# Substitutions in a minibinder against an SCP2 domain-containing protein

The target is an SCP2 domain-containing protein from Candidatus Lokiarchaeota archaeon.

Target sequence: MSVKEKVCVKILMNIMNYASGEITKFDNDFKSRLKGLEETIVWKVGDDISFHTEIKNDTIKGSEGDSENPTLTFEISDVKTALNLFTGKIDIVDSMDKIKIIGNAEKVQKLNFILDTVKEYIGDLSNR

Starting binder sequence: RRRLRRASERFARAYAQDEDSRAAFRDARREVREAGGDVEDVVEFLSDLLKAMGFSDPFVSVVVGLLLA

A model of the two together, with the target as the first chain:
Amino acid sequence: MSVKEKVCVKILMNIMNYASGEITKFDNDFKSRLKGLEETIVWKVGDDISFHTEIKNDTIKGSEGDSENPTLTFEISDVKTALNLFTGKIDIVDSMDKIKIIGNAEKVQKLNFILDTVKEYIGDLSNR
Amino acid sequence: RRRLRRASERFARAYAQDEDSRAAFRDARREVREAGGDVEDVVEFLSDLLKAMGFSDPFVSVVVGLLLA
Repeated sequence: MSVKEKVCVKILMNIMNYASGEITKFDNDFKSRLKGLEETIVWKVGDDISFHTEIKNDTIKGSEGDSENPTLTFEISDVKTALNLFTGKIDIVDSMDKIKIIGNAEKVQKLNFILDTVKEYIGDLSNR
Repeated sequence: RRRLRRASERFARAYAQDEDSRAAFRDARREVREAGGDVEDVVEFLSDLLKAMGFSDPFVSVVVGLLLA
């Protein structure tokens, strides 16, 4: 896989983690929906990319690298699959042979509101 | 979504100044150059990708600026 696609995945993951954390500082409805959630999410893409997201104390923080004792892990086989998933070209059921979920998979649906909220804040509403 | 435009502008300004994010972009530039790649190709690919995902033009400009800084 090209270095271009690898770097784009890393930048995308940085964007999403930063945005989710910053939104908690000024969107009280979003912050209240985080109440009581305690998750350590690890994202692995191919062999080279690890990222973690920590949800607790009504905050979201994340950075590059693994984490100990994750409550949920996504193992995505390659960078191209990750890009297709993040852009919405595929979903998890279309790629079950390339995306492995470790932990309580029911949590995935309960956390979808985070992705939805981030997209609303950084999207171009005038162009949709 | 109309209530989100002012928040979106605030977010883009804060992201441009976030030191951890700026460090990640410096690391990304270094990784591209060490692999023999061209940062402008990454800029073009990432810009197109963010626009396809529905990111706003001001936000895309911030990301491009961070990558080229």

All structures and binding outcomes described here are computational predictions, and none has been measured.

## 1. Binder position 1

Substituting R to H at position 1 leaves predicted binding about the same. The binder's terminal arginine lies against target R128, which the shorter histidine only grazes, so this contact seems to contribute little. The starting sequence remains the working design.

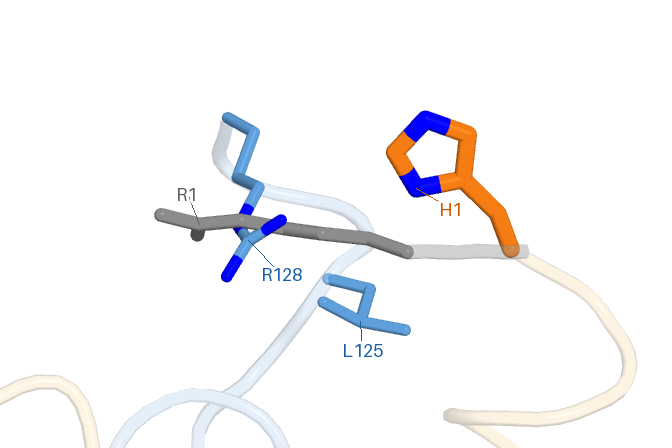
R to H at position 1 near target L125 and R128, with the old side chain gray, the new one orange and target residues blue, as in all close-ups. The close-ups each come from a single predicted structure, whose polar contacts are dashed; some don't hold up in repeat predictions, and the text doesn't count them.

## 2. Binder positions 1 and 15

Combining R to Y at position 1 with Y to V at position 15 gives a far poorer predicted binder. The new Y1 still rests on target R128. In helix 1, the original Y15 hydrogen-bonds to target N14 and covers I15 and Y18, whereas valine reaches only Y18. New contacts from binder A14 to target E22 and binder V63 to target I15 do not compensate. Loss of the large ring is the likelier cause, although the substitutions are not separated here. Neither is kept.

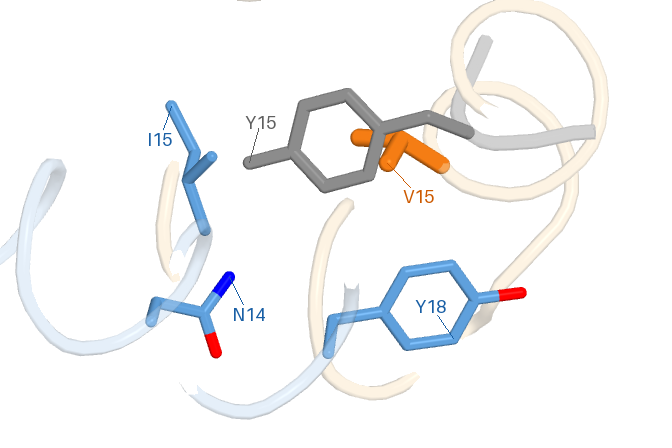
Y to V at position 15, with target N14, I15 and Y18.

## 3. Binder position 31

The calculation disfavors E to P at position 31. This helix 2 glutamate forms salt bridges with target K6 and K10 and touches V7, while proline merely brushes V3. Binder S21 also loses its hydrogen bond to target N14, and binder A35 leaves target V3. Proline removes the complementary charge and may distort the helix, either of which could explain the result. E31 stays.

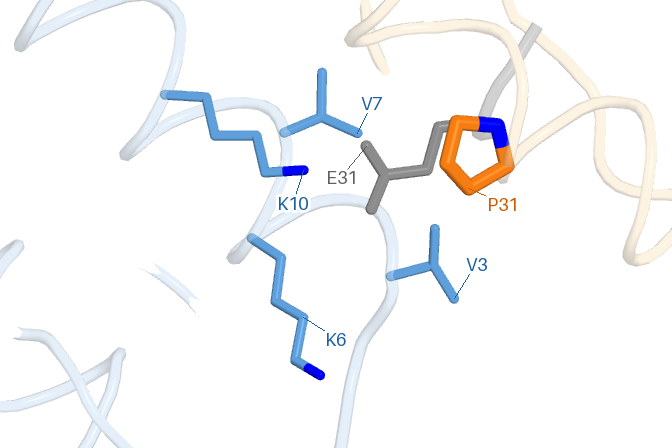
E to P at position 31, with target V3, K6, V7 and K10.

## 4. Binder position 11

With F to L at position 11, the design is a better predicted binder. Phenylalanine in this helix 1 position contacts target E22 and I122. Leucine gives up I122 but settles against Y18, A19, E22 and I23, suggesting that a branched aliphatic side chain fits the surface of this target helix better than a flat ring. L11 enters the working design.

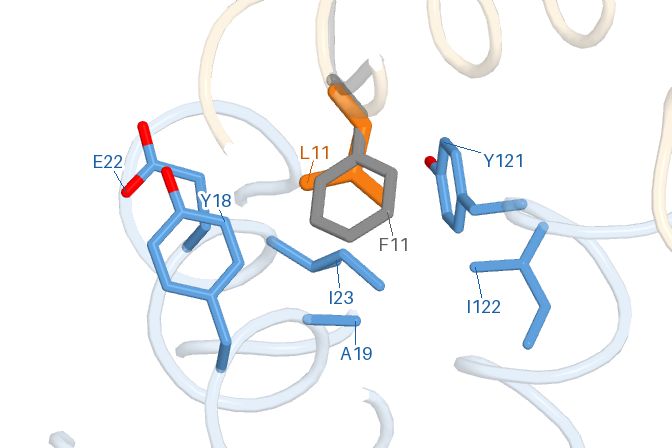
F to L at position 11, with target Y18, A19, E22, I23, Y121 and I122.

## 5. Binder positions 28 and 35

A to V at position 28, together with A to P at position 35, is disfavored by the calculation. Both lie in helix 2. Valine turns marginal contact with target V7 and I11 into packing against V7, K10 and I11, but proline loses alanine's contact with target V3. Elsewhere, binder D27 comes close to the like-charged target E64, and binder E31 leaves target V7. Helix strain from proline is a plausible but unisolated cause. The pair is discarded.

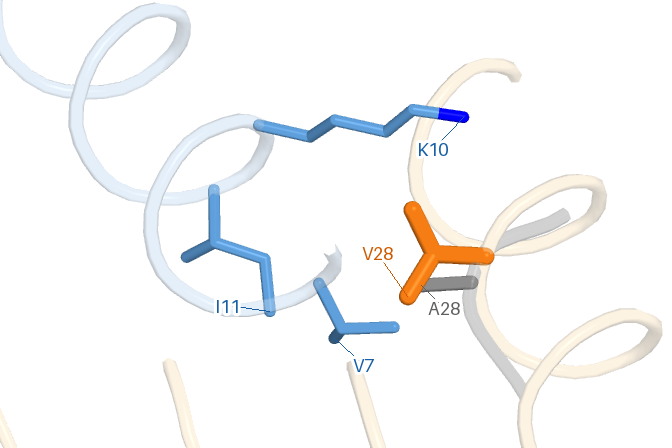
A to V at position 28, with target V7, K10 and I11.

## 6. Binder position 15

Y to H at position 15 yields a poorer predicted binder. Histidine preserves the hydrogen bond to target N14 and the packing against I15 and Y18, and adds a backbone hydrogen bond to Y18. The contacts therefore do not explain the decline, though a smaller, more polar ring may cover this hydrophobic patch less well. The working design retains Y15.

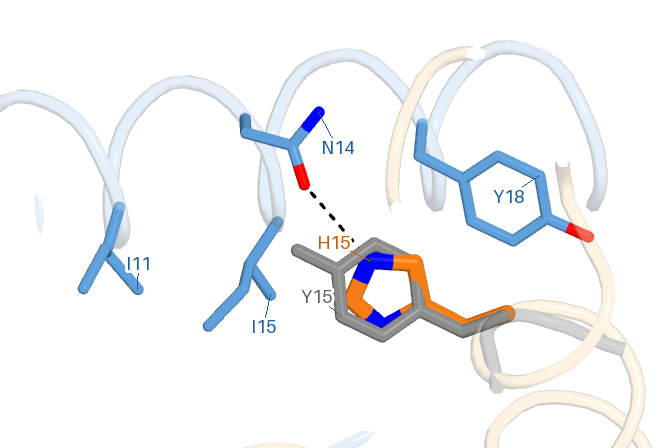
Y to H at position 15, with target I11, N14, I15 and Y18.

## 7. Binder position 24

The substitution A to F at position 24 is favored by the calculation. From helix 2, alanine scarcely reaches target N14, whereas phenylalanine spreads across K10, I11, N14 and the strand residue F51. Binder A14 and V63 also gain contacts with target E22 and I15, respectively. The ring probably buries surface that alanine leaves uncovered. F24 joins L11 in the working design.

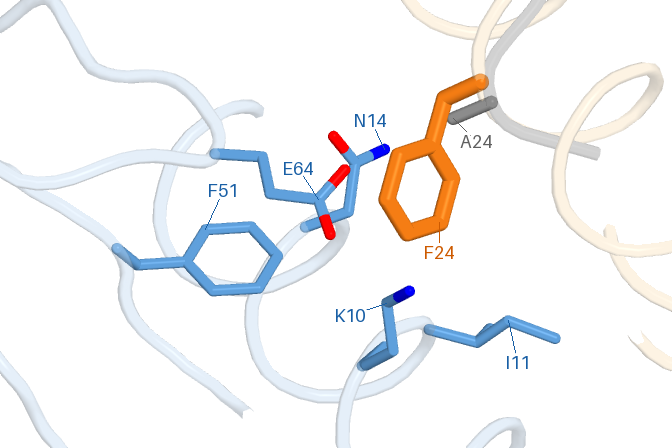
A to F at position 24, with target K10, I11, N14, F51 and E64.

## 8. Binder position 1

R to M at position 1 makes no appreciable difference to the prediction. In the working design, R1 no longer has a persistent contact with the target, and methionine finds none either, as expected of a loose chain end. Arginine is retained.

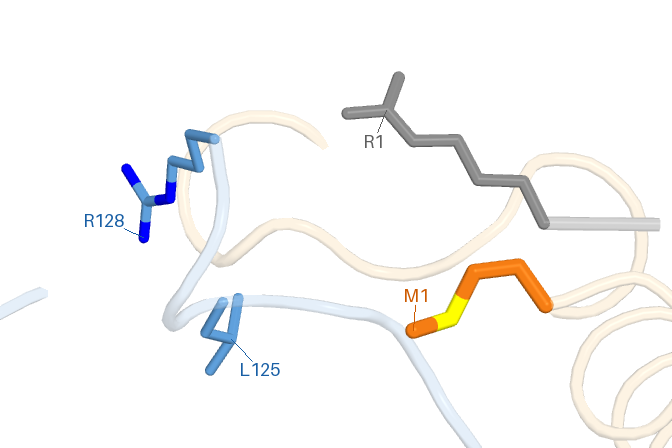
R to M at position 1, with target L125 and R128.

## 9. Binder positions 25 and 54

The design carrying F to W at position 25 and G to Q at position 54 is strongly disfavored. Tryptophan in helix 2 still touches target I11, and glutamine in the loop after helix 3 keeps the backbone-to-backbone hydrogen bond with target D124. However, binder S21 loses its hydrogen bond to target N14, and binder L67 leaves target I11. The larger ring may crowd its neighbors, or the loop may need a conformation that suits glycine; this pairing cannot distinguish the two. Both substitutions are dropped.

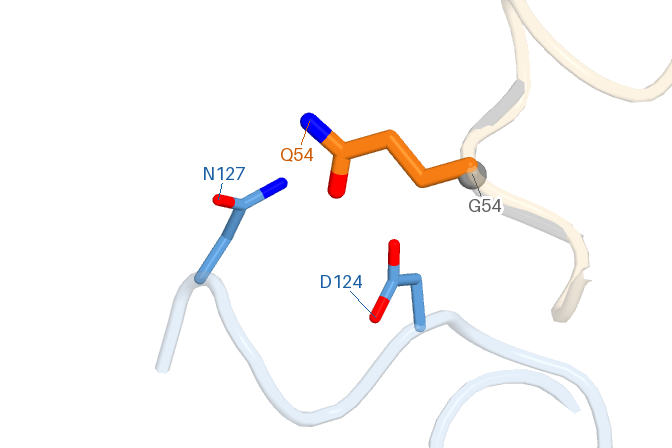
G to Q at position 54, with target D124 and N127.

## 10. Binder position 59

Predicted binding holds roughly level with F to L at position 59. Phenylalanine in helix 4 bridges target I15 and I122, while leucine reaches only I122. Binder Y15 and F55 also cover target I15 in the working design, which may explain why a smaller hydrophobic residue is tolerated. F59 stays.

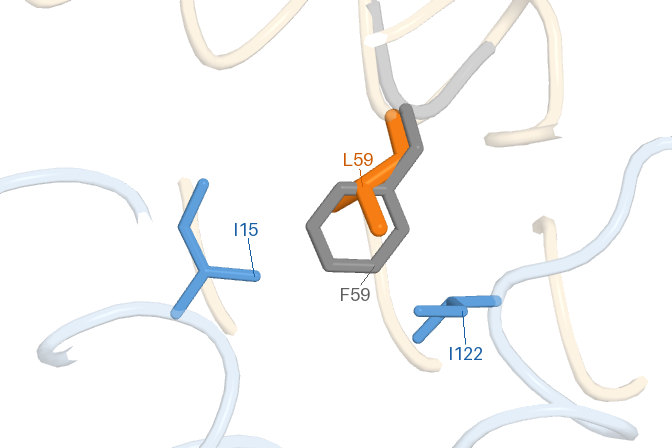
F to L at position 59, with target I15 and I122.

## 11. Binder positions 25 and 54

Pairing F to S at position 25 with G to H at position 54 produces a poorer predicted binder. Serine loses phenylalanine's contact with target I11. Histidine maintains the backbone hydrogen bond to target D124 and adds contact with R128. Binder Y15 no longer hydrogen-bonds to target N14, and binder L49 leaves target T87. Uncovering I11 could be costly, but as in design 9, the loss of glycine may also contribute. The working design is unchanged.

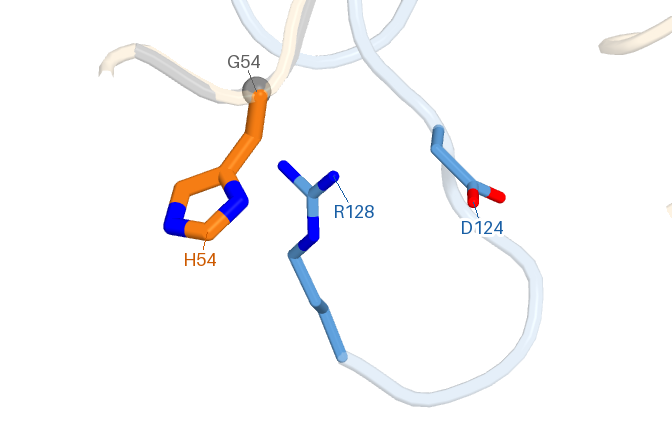
G to H at position 54, with target D124 and R128.

## 12. Binder position 45

F to Y at position 45 is neither favored nor disfavored. The helix 3 phenylalanine lies against target K4, E5, C8 and L83, of which tyrosine keeps K4 and C8. The ring seems able to carry a hydroxyl here, with no evident benefit, and F45 is retained.

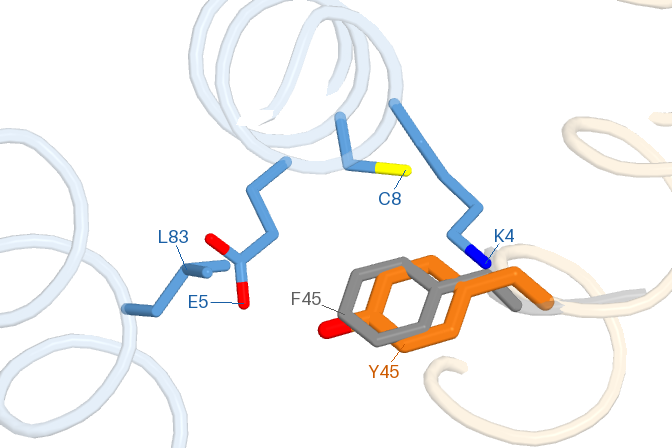
F to Y at position 45, with target K4, E5, C8 and L83.

## 13. Binder position 24

Changing F to Y at position 24 is disfavored by the calculation. Tyrosine keeps target K10, N14 and F51 and reaches E64, but loses I11. The hydroxyl may draw the ring away from that hydrophobic residue without earning a hydrogen bond in return. Given the result with alanine, the site appears to prefer a large, wholly nonpolar side chain. F24 stays.

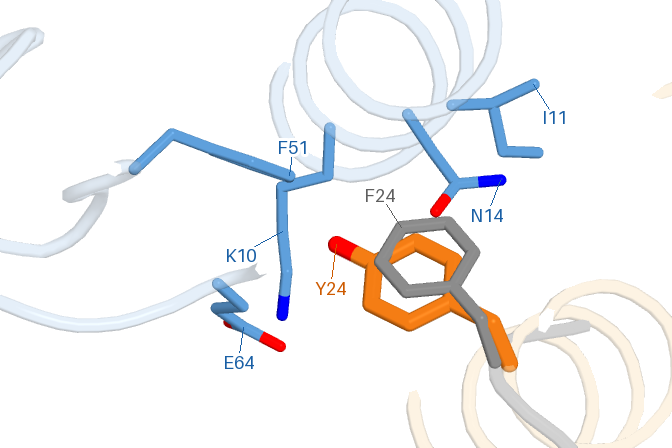
F to Y at position 24, with target K10, I11, N14, F51 and E64.

## 14. Binder positions 7 and 21

Together, A to R at position 7 and S to N at position 21 give a better predicted binder. In helix 1, alanine contacts only target Y121. Arginine lies against both F26 and Y121, and hydrogen-bonds to Y121 and the backbone of F26, uses to which its long stem and polar tip are well suited. In helix 2, asparagine preserves serine's hydrogen bond to target N14. Binder L67 loses contact with target I11. Although the new contacts center on R7, neither substitution is tested alone, so the gain belongs to the pair. Both enter the working design.

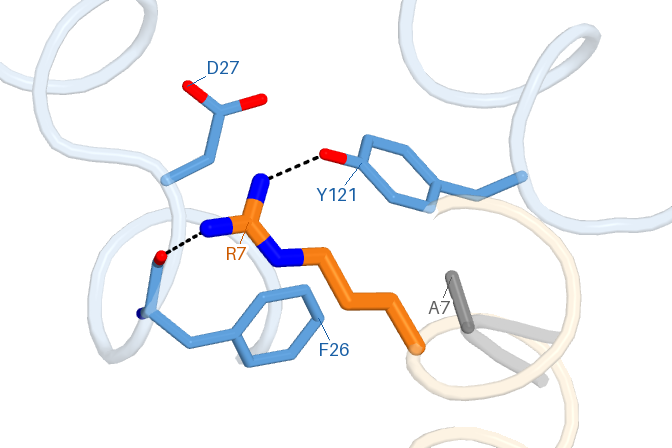
A to R at position 7, with target F26, D27 and Y121.

## 15. Binder positions 8 and 37

S to N at position 8 with G to E at position 37 leaves the prediction essentially unchanged. Serine in helix 1 hydrogen-bonds to the backbone of target Y121, and asparagine extends this to I122. The loop glutamate only skims target V3, where glycine has no lasting contact. Binder R10, A14 and F59 lose contact with target F26, E22 and I15, respectively, perhaps offsetting the added bond. Neither substitution is carried forward.

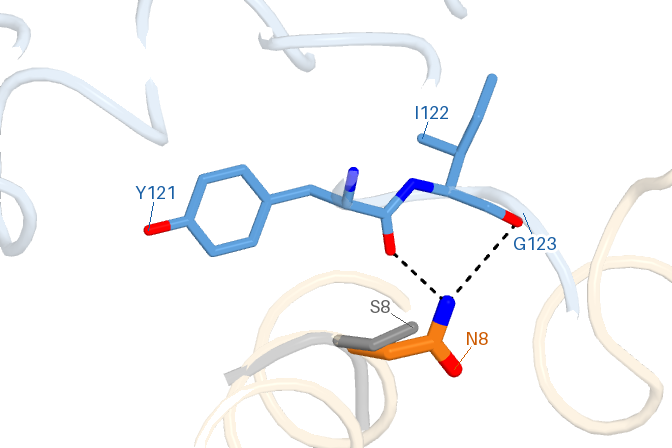
S to N at position 8, with target Y121, I122 and G123.

## 16. Binder position 37

On its own, G to E at position 37 is also neutral in the calculation. Glutamate approaches target S2, V3 and K4 only loosely and forms no salt bridge. Binder R10 and A14 again lose their contacts with target F26 and E22, so those losses do not require N8. G37 remains.

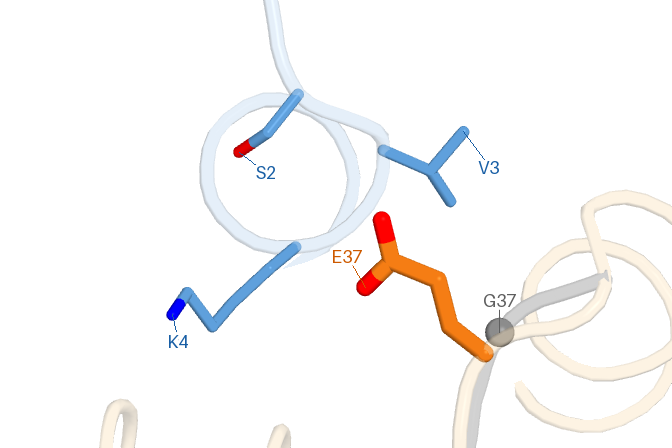
G to E at position 37, with target S2, V3 and K4.

## 17. Binder position 15

Y to F at position 15 gives a comparable predicted binder. Phenylalanine cannot hydrogen-bond to target N14 but still covers I15 and Y18, and binder L67 regains target I11. Histidine keeps that hydrogen bond yet is disfavored, so the hydrophobic six-membered ring appears to matter more than the bond. The working design keeps Y15.

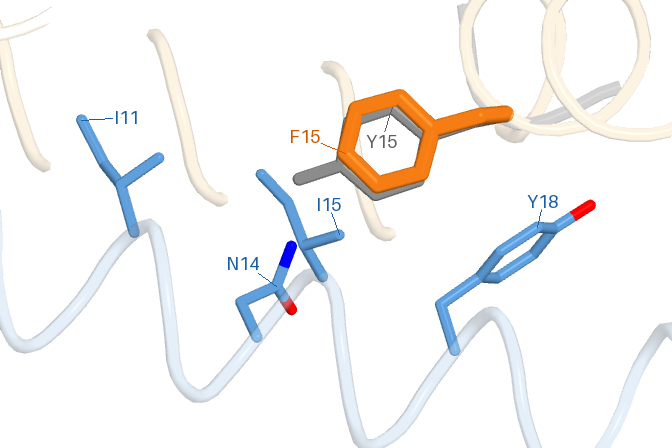
Y to F at position 15, with target I11, N14, I15 and Y18.

## 18. Binder position 28

The calculation shows no clear preference for A to L at position 28. Alanine hardly reaches target V7, whereas leucine contacts V7, K10 and I11, at the expense of binder E31's contact with V7. Valine makes the same contacts in design 5, which hints that the proline is responsible there, though valine is never tested alone. A28 is retained.

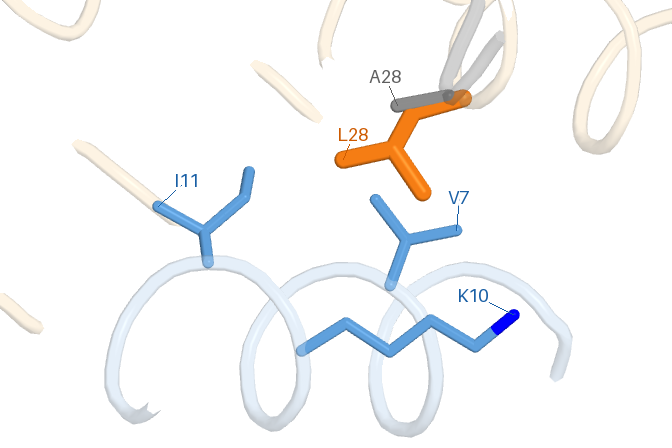
A to L at position 28, with target V7, K10 and I11.

## The final design

Design 14 is the best overall, carrying A to R at position 7, F to L at position 11, S to N at position 21 and A to F at position 24. It is a far better predicted binder than the starting design, and its interface is modelled with confidence.

Final binder sequence: RRRLRRRSERLARAYAQDEDNRAFFRDARREVREAGGDVEDVVEFLSDLLKAMGFSDPFVSVVVGLLLA

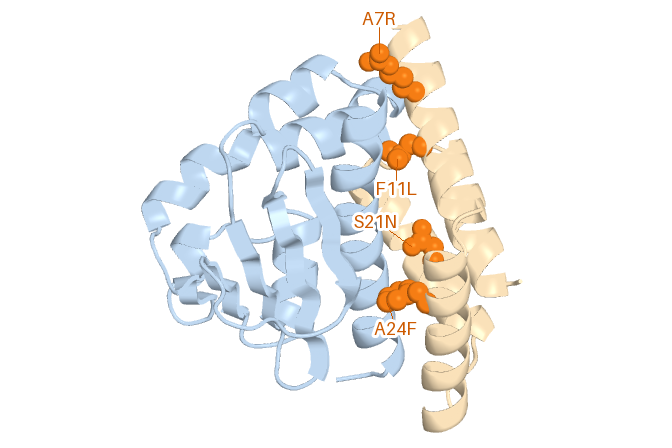
The final complex, with the target pale blue, the binder pale orange and the side chains that differ from the start shown as orange spheres.

## What the predictions favor against this target

The predictions favor close hydrophobic coverage of the target helix running from V3 to F26. The best-supported choices are leucine at binder position 11, against target Y18, A19, E22 and I23; phenylalanine at 24, against target K10, I11, N14 and F51; and tyrosine or phenylalanine at 15, over target I15 and Y18. Binder positions 45 and 59 tolerate the similar side chains tried. Binder L46, L49, M53 and F55 extend the modelled nonpolar surface but are untested.

Polar contacts border this surface. Binder R7, bonded to target F26 and Y121, is favored in combination with N21, bonded to target N14. An acidic residue at binder position 31 complements target K6 and K10, while the backbone of binder G54 and S56 pairs with target D124 and I122.

The calculations argue against proline in helix 2, histidine or probably valine at binder position 15, tyrosine at 24, and replacing binder F25 and G54 together. Single substitutions at binder positions 1, 28 and 37 bring no predicted gain, even where they add contacts.